Researcher: The starting design is a 64-residue minibinder against an HPt domain-containing protein.

Starting design: SEEQARQMAEYIARMLGADPDAVYRVLSGEFDIDEFPFDPDSPKSNAGARRLMRRARRYLKENQ

Target: MINPNKNNEPLDLTYLRDMSGDSAEFIIEMLDLFKAQTPLYIADLGDAIAAKDWPRASGCAHKIKPTFAYVGREDAKEHMQMMERNARELTDVDQLPAAYEEICKFADVLYQQLDQAKANLQK

Co-folded model of the target and the binder:
């Protein structure tokens, strides 16, 4: 599940650095796309949960899950995998609204970390 | 390298919810960026993706 202690650590951007040849401008643009799209995916997940549309919620969680790995948050990826599995299997679905709120809190912190990472790359 | 191009295409495709092969054809120069079927309901993401696609094409040319 999401580990709040990792919110105090710098993001692990190894995947993006390897992919981009350590180009700061390239990494910045990858992070810009992440920050542009991730809120839309999270909002769609929230809409699906509110409508109790569990197949749609499972699909939304499936799409979000690998994106957190790209920025080094495997704990958030595992949280999304739990949400995806529970929605697909109709297990503990009454807990999905609370699990969604945890992702929203995490995302708020993540966006600030992304802004800091961009600022550090621009030095 | 073709491996880096495939990784870049997969990243962009996962962000857009698009087909990685379609993105790869843009990155390799087979299609123009303007021919890519962007989702009109996400203009901010589309703008970011266009910038990243241009950067990726430039990077891949430099490493031929």
């Amino acid at each position: 599940m999401i580990n709040p202690n990792k919110n105090n650590e710098p993001l692990d951007l190894t995947y993006l650095r390897d992919m981009s040849g350590d180009s700061a401008e390239f990494i910045i643009e990858m992070l810009d796309l992440f920050k542009a799209q991730t809120p839309l995916y999270i909002a769609d997940l929230g809409d699906a949960i509110a409508a109790k549309d569990w197949p749609r919620a499972s699909g939304c969680a499936h799409k979000i899950k690998p994106t957190f790995a790209y920025v080094g948050r495997e704990d958030a990826k595992e949280h999304m995998q739990m949400m995806e599995r529970n929605a697909r299997e109709l297990t503990d679905v009454d807990q999905l609204p609370a699990a969604y709120e945890e992702i929203c809190k995490f995302a708020d912190v993540l966006y600030q970390q992304l802004d800091q990472a961009k600022a550090n790359l621009q030095k | 390298s073709e491996e880096q191009a495939r990784q870049m295409a997969e990243y962009i495709a996962r962000m857009l919810g698009a087909d990685p092969d379609a993105v790869y054809r843009v990155l390799s120069g087979e299609f123009d960026i303007d021919e890519f079927p962007f989702d009109p309901d996400s203009p901010k993401s589309n703008a970011g993706a266009r910038r990243l696609m241009r950067r990726a094409r430039r990077y891949l040319k430099e490493n031929q």

How does it sit?

Modeller: Binder helix 1 lays Tyr11 against target Leu16, Met19, Met30 and Tyr70, and Met15 against target Leu33, Phe34 and Thr67. From helix 3, Leu52 meets the same largely hydrophobic face around target Phe26, while Arg55 forms salt bridges with target Glu25 and Glu29. All structures and binding effects here are computed, not measured.

Researcher: With that as the baseline, what does R14Y do in helix 1?

Modeller: It is predicted to weaken binding. The arginine rests on target Pro66 and Tyr70. Tyrosine keeps those contacts and adds hydrogen bonds to target Lys63 and Thr67, but binder Met15 leaves target Thr67, and binder Gly17 loses its backbone hydrogen bond to target Tyr41. The ring may fit at its neighbours' expense.

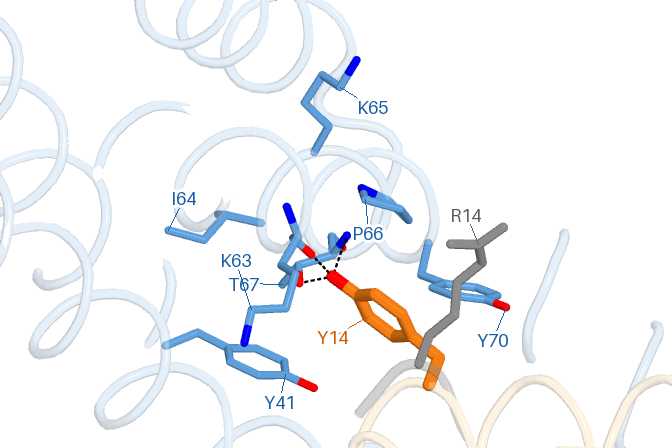
R14Y, with the old side chain gray, the new one orange and target residues blue, including Lys63, Pro66, Thr67 and Tyr70. Dashes in these pictures mark polar contacts in a single prediction; some don't hold up in repeat predictions, and the text doesn't count them.

Researcher: What about R55W, in helix 3?

Modeller: That variant is predicted to bind worse. Tryptophan hydrogen-bonds to target Glu25, but gives up arginine's salt bridges and its contact with target Phe26. Although binder Arg51 now pairs with target Glu29, this acidic patch seems to prefer a positive charge at 55.

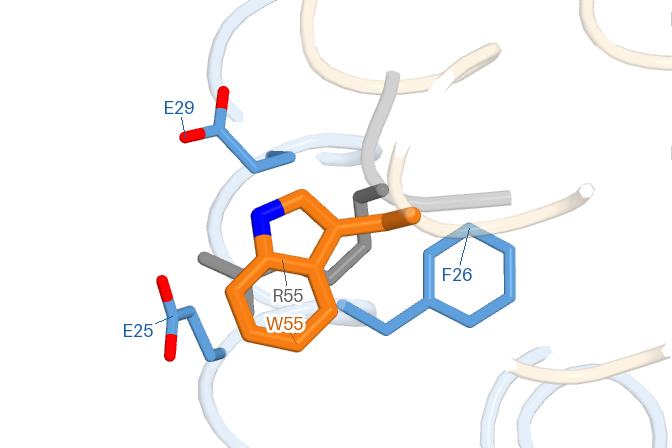
R55W beside target Glu25, Phe26 and Glu29.

Researcher: And R14E+A49G+L52S together?

Modeller: They are expected to hurt greatly. Serine hydrogen-bonds to target Glu29 but abandons target Phe26 and Met30, glycine hardly reaches target Leu33, and position 14 loses its backbone bond to target Tyr41. Lost hydrophobic packing is a plausible cause, though no single swap can be blamed.

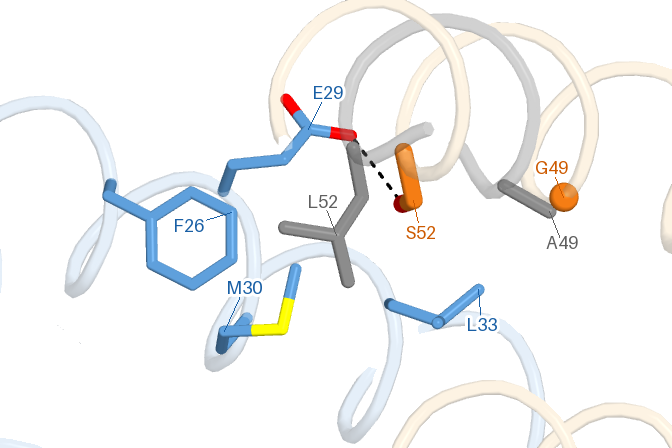
L52S and A49G with target Phe26, Glu29, Met30 and Leu33.

Researcher: How does L52Y fare alone?

Modeller: It is predicted to diminish binding sharply. Leucine lies against target Phe26, Glu29 and Met30, whereas tyrosine meets target Leu33 instead, and the binder shifts. Binder Ser45 loses its hydrogen bond to target Gln37, and binder Ala49 comes off target Leu33. The larger, polar-tipped ring probably cannot fit where leucine does.

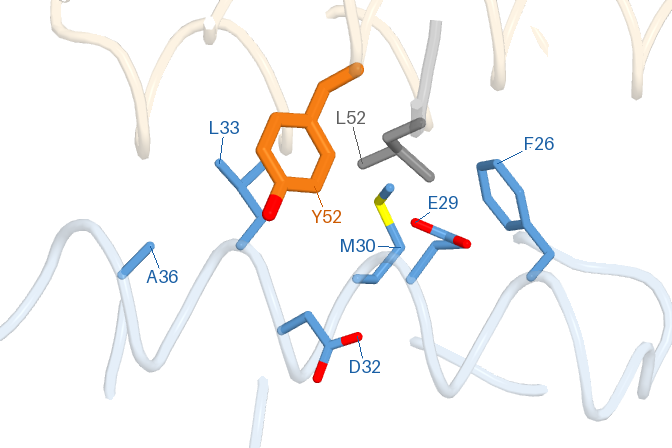
L52Y among target Phe26, Glu29, Met30 and Leu33.

Researcher: What happens with G17I+K44F+A56H, spanning a loop and helix 3?

Modeller: The design is predicted to bind far worse. In the baseline, the backbone of binder Gly17 bonds to target Tyr41, while binder Lys44 and Ala56 only graze target Ala36 and Phe26, respectively. The variant cannot be placed reliably on the target, so contacts cannot explain the result.

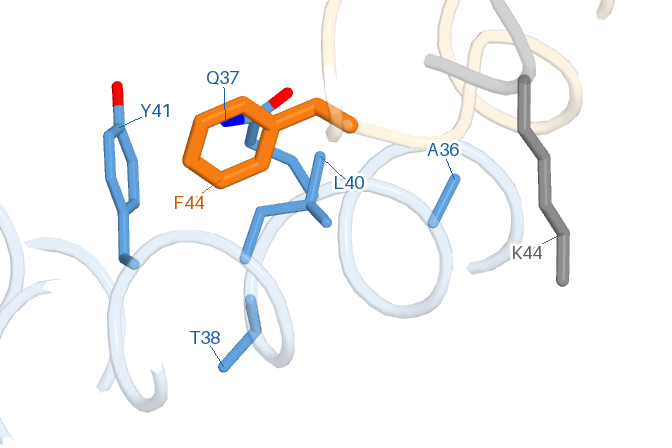
K44F, with the variant laid onto the baseline's pose, near target Ala36, Gln37 and Leu40.

Researcher: Does the charge reversal E10R in helix 1 matter?

Modeller: It is predicted to leave binding about the same. Either side chain only brushes target Tyr70, which may be why its charge matters little. The starting design remains the baseline.

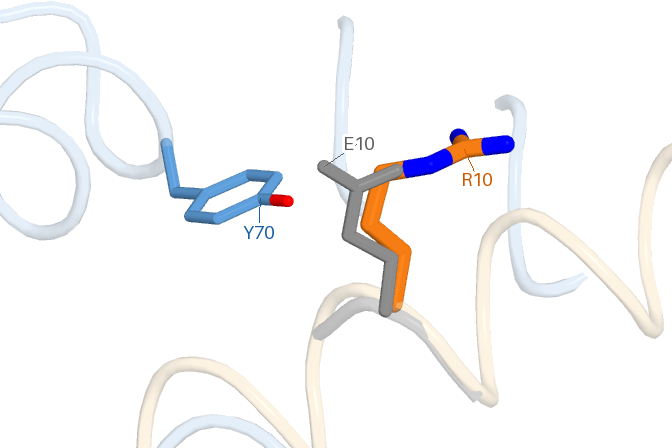
E10R near target Tyr70.

Researcher: What comes of Q7Y+Y11V+S45N, across helices 1 and 3?

Modeller: This round is predicted to weaken binding greatly. Position 7 still touches target Met19, but Val11 no longer reaches target Leu16 or Met30. Asn45 keeps serine's hydrogen bond to target Gln37 and loses the one to the backbone of target Ala36. Shrinking position 11 may leave a hydrophobic gap, but its effect is not isolated.

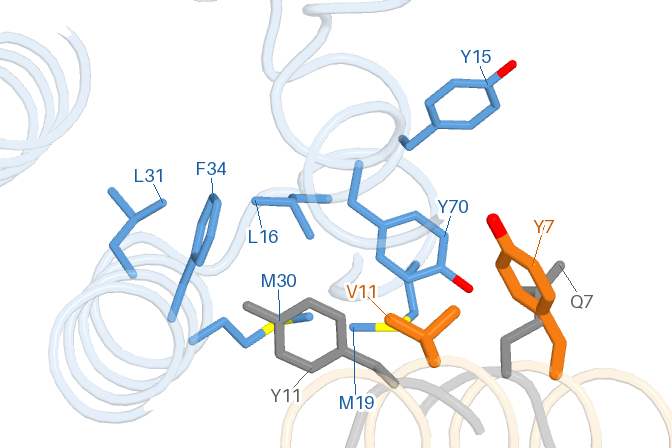
Y11V and Q7Y with target Leu16, Met19, Met30 and Tyr70.

Researcher: And M8Q, in helix 1?

Modeller: It is predicted to strengthen binding. Glutamine keeps methionine's contacts with target Met19 and Phe26 and adds a hydrogen bond to the backbone of that Met19. An amide of similar length seems to supply a polar anchor without sacrificing packing. M8Q joins the baseline.

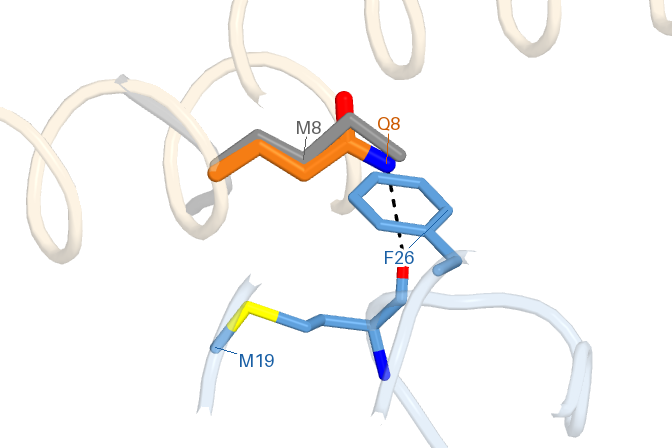
M8Q beside target Met19 and Phe26.

Researcher: From there, what does M15L+S42R+L52F do?

Modeller: It is expected to hurt badly. Binder Met15 and Leu52 both lie on the hydrophobic surface around target Leu33, while Ser42, in a binder loop, scarcely meets target Gln37 and Leu40. Reshaping both packing residues may spoil the fit, but the variant has no dependable modelled placement to check that against.

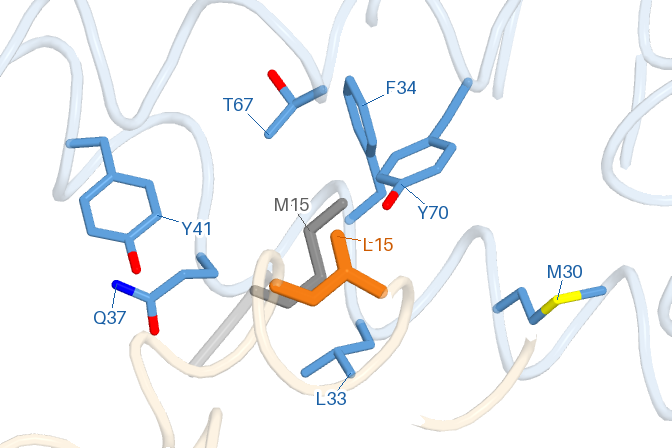
M15L, with the variant overlaid on the baseline's pose, among target Leu33, Phe34, Tyr41 and Thr67.

Researcher: What about A49Y, in helix 3?

Modeller: That design is predicted to bind much worse. Tyrosine keeps alanine's contact with target Leu33 and gains a hydrogen bond to target Gln37. However, binder Lys44 and Ser45 stop packing against target Ala36 and Gln37, suggesting that the ring props this stretch of helix away.

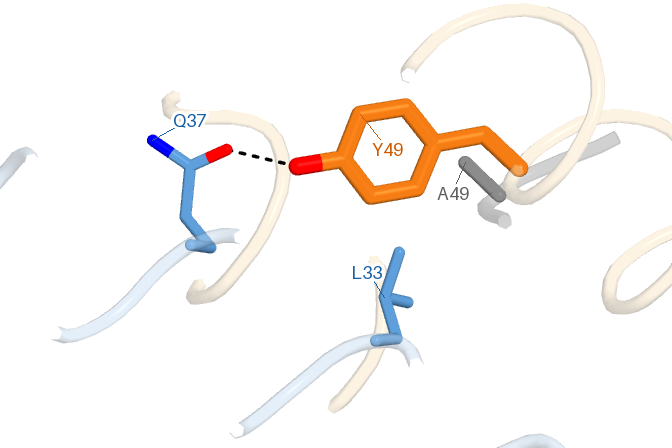
A49Y with target Leu33 and Gln37.

Researcher: Back in helix 1, how does R14T do?

Modeller: It is predicted to boost binding. Threonine stays against target Pro66 and Tyr70 and also meets target Thr67. Its backbone no longer bonds to target Tyr41, but that of binder Leu16 now does. Given the tyrosine result, a compact, neutral side chain appears to suit this spot. The baseline now carries M8Q+R14T.

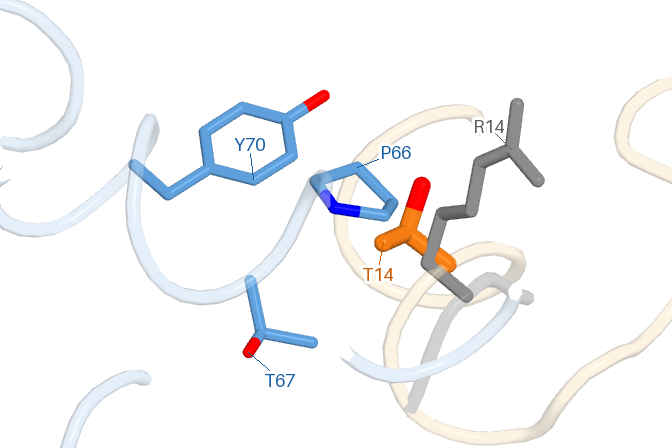
R14T against target Pro66, Thr67 and Tyr70.

Researcher: And Y11F+L52F+R55M?

Modeller: The combination is predicted to diminish binding greatly. Phe11 keeps its packing but loses tyrosine's hydrogen bond, Phe52 loses target Leu33, and Met55 cannot form salt bridges. Binder Gln8 also stops packing against target Met19, and binder Tyr59 leaves target Ser20 and Gly21. This round alone cannot separate the causes.

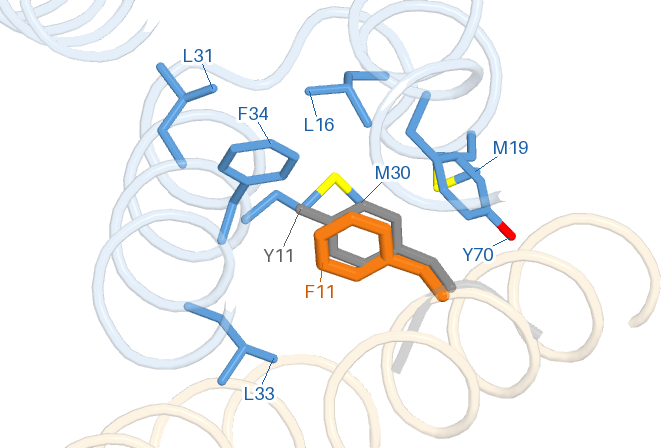
Y11F with target Leu16, Met19, Met30, Leu33 and Tyr70.

Researcher: What does Q8R do?

Modeller: It is predicted to weaken binding severely. Arginine keeps the hydrogen bond to the backbone of target Met19 and the contact with target Phe26, but no longer packs against Met19. Binder Tyr59 also loses target Ser20 and Gly21. The bond alone is apparently insufficient, and the extra length or charge may fit poorly.

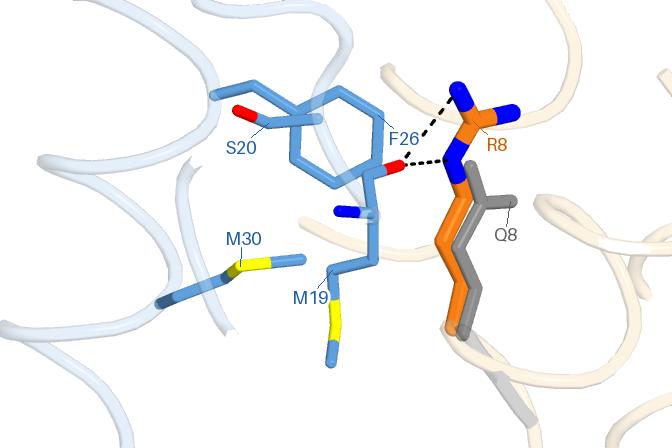
Q8R near target Met19, Ser20, Phe26 and Met30.

Researcher: What about Y11F by itself?

Modeller: Binding is predicted to be essentially unchanged, so the baseline stays. The hydrogen bond to the backbone of target Met30 disappears, but the ring still contacts target Leu16, Met19, Met30 and Tyr70. The hydroxyl looks dispensable, which points toward L52F, R55M or a combined effect in the earlier triple swap.

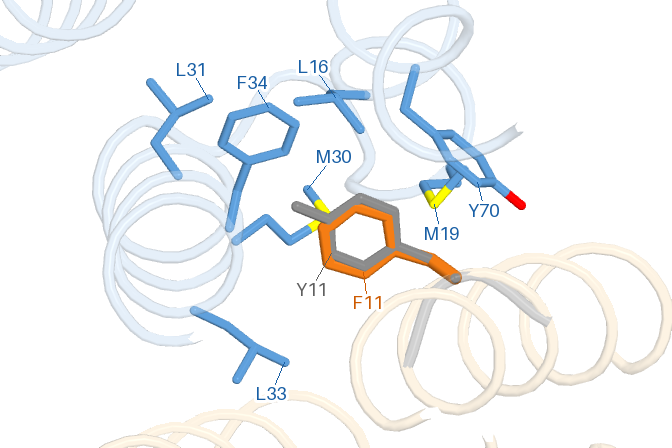
Y11F among target Leu16, Met19, Met30 and Tyr70.

Researcher: And Q7M, a turn earlier on that helix?

Modeller: It is expected neither to help nor to hurt, and is not kept. Glutamine and methionine both lean on target Met19, so polarity seems unimportant here.

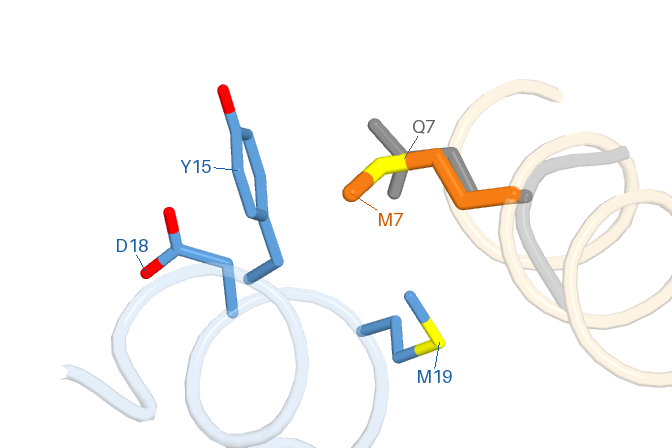
Q7M beside target Tyr15, Asp18 and Met19.

Researcher: How does Q4R+Y11F+G48L fare, across helices 1 and 3?

Modeller: It is predicted to bind better, and all three swaps are kept. Arg4 retains glutamine's hydrogen bond to the backbone of target Asp18 and adds packing against target Met19. Leu48 rests on target Asp32 and Leu33, where glycine made almost no contact. Phe11 loses the hydroxyl's bond, but its backbone now bonds to target Tyr70. Binder Met15 gains a backbone bond to target Gln37, and binder Arg51 a salt bridge with target Glu29. Since Y11F alone is neutral, the new packing at 4 and 48 is a plausible explanation, though neither swap is isolated.

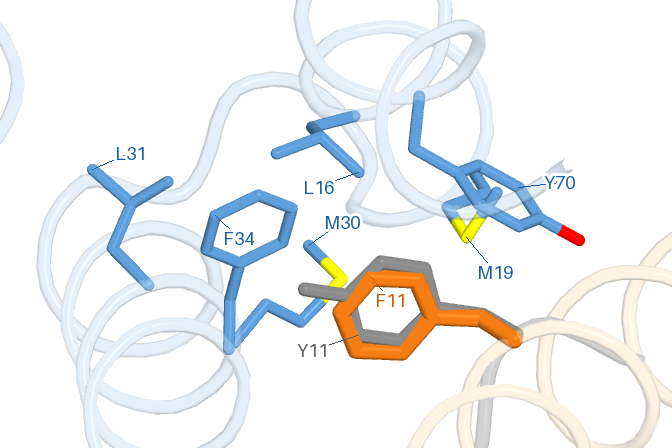
Y11F with target Leu16, Met19, Met30, Phe34 and Tyr70.

Researcher: Which design comes out best overall?

Modeller: The one carrying Q4R+M8Q+Y11F+R14T+G48L. It is predicted to bind far better than the start, and its interface is modelled with confidence.

Final design: SEERARQQAEFIATMLGADPDAVYRVLSGEFDIDEFPFDPDSPKSNALARRLMRRARRYLKENQ

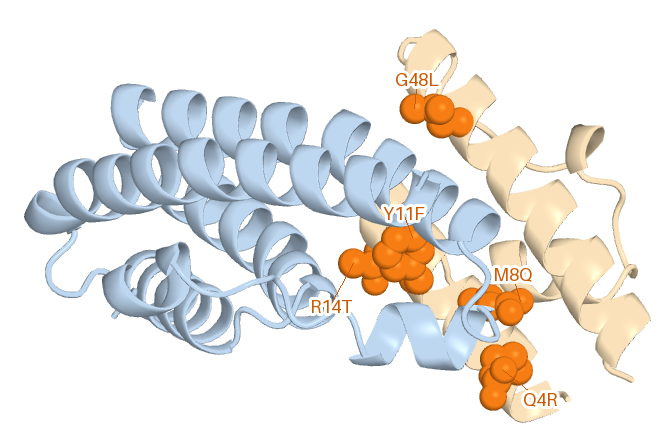
The whole final complex, with the target pale blue, the binder pale orange and side chains that differ from the start as orange spheres.

Researcher: So what does this target want from a binder?

Modeller: The predictions favor a closely fitted hydrophobic centre: an aromatic ring at binder position 11 against target Leu16, Met19, Met30 and Tyr70, and leucine at 52 over target Phe26 and Met30. Binder Met15 covers target Leu33 and Phe34, though it is never swapped alone.

Around that centre, they favor glutamine at 8, which both packs against and hydrogen-bonds to target Met19, compact threonine at 14, and arginine at 55 facing target Glu25 and Glu29. Binder Arg4 and Leu48 extend the interface, with support only as part of a combination. Positions 7 and 10 tolerate the swaps tried.

They disfavor tyrosine at 14, 49 or 52, arginine at 8, tryptophan at 55, and combinations that shrink the central hydrophobic side chains. A new hydrogen bond is not expected to help much when it costs the packing around it.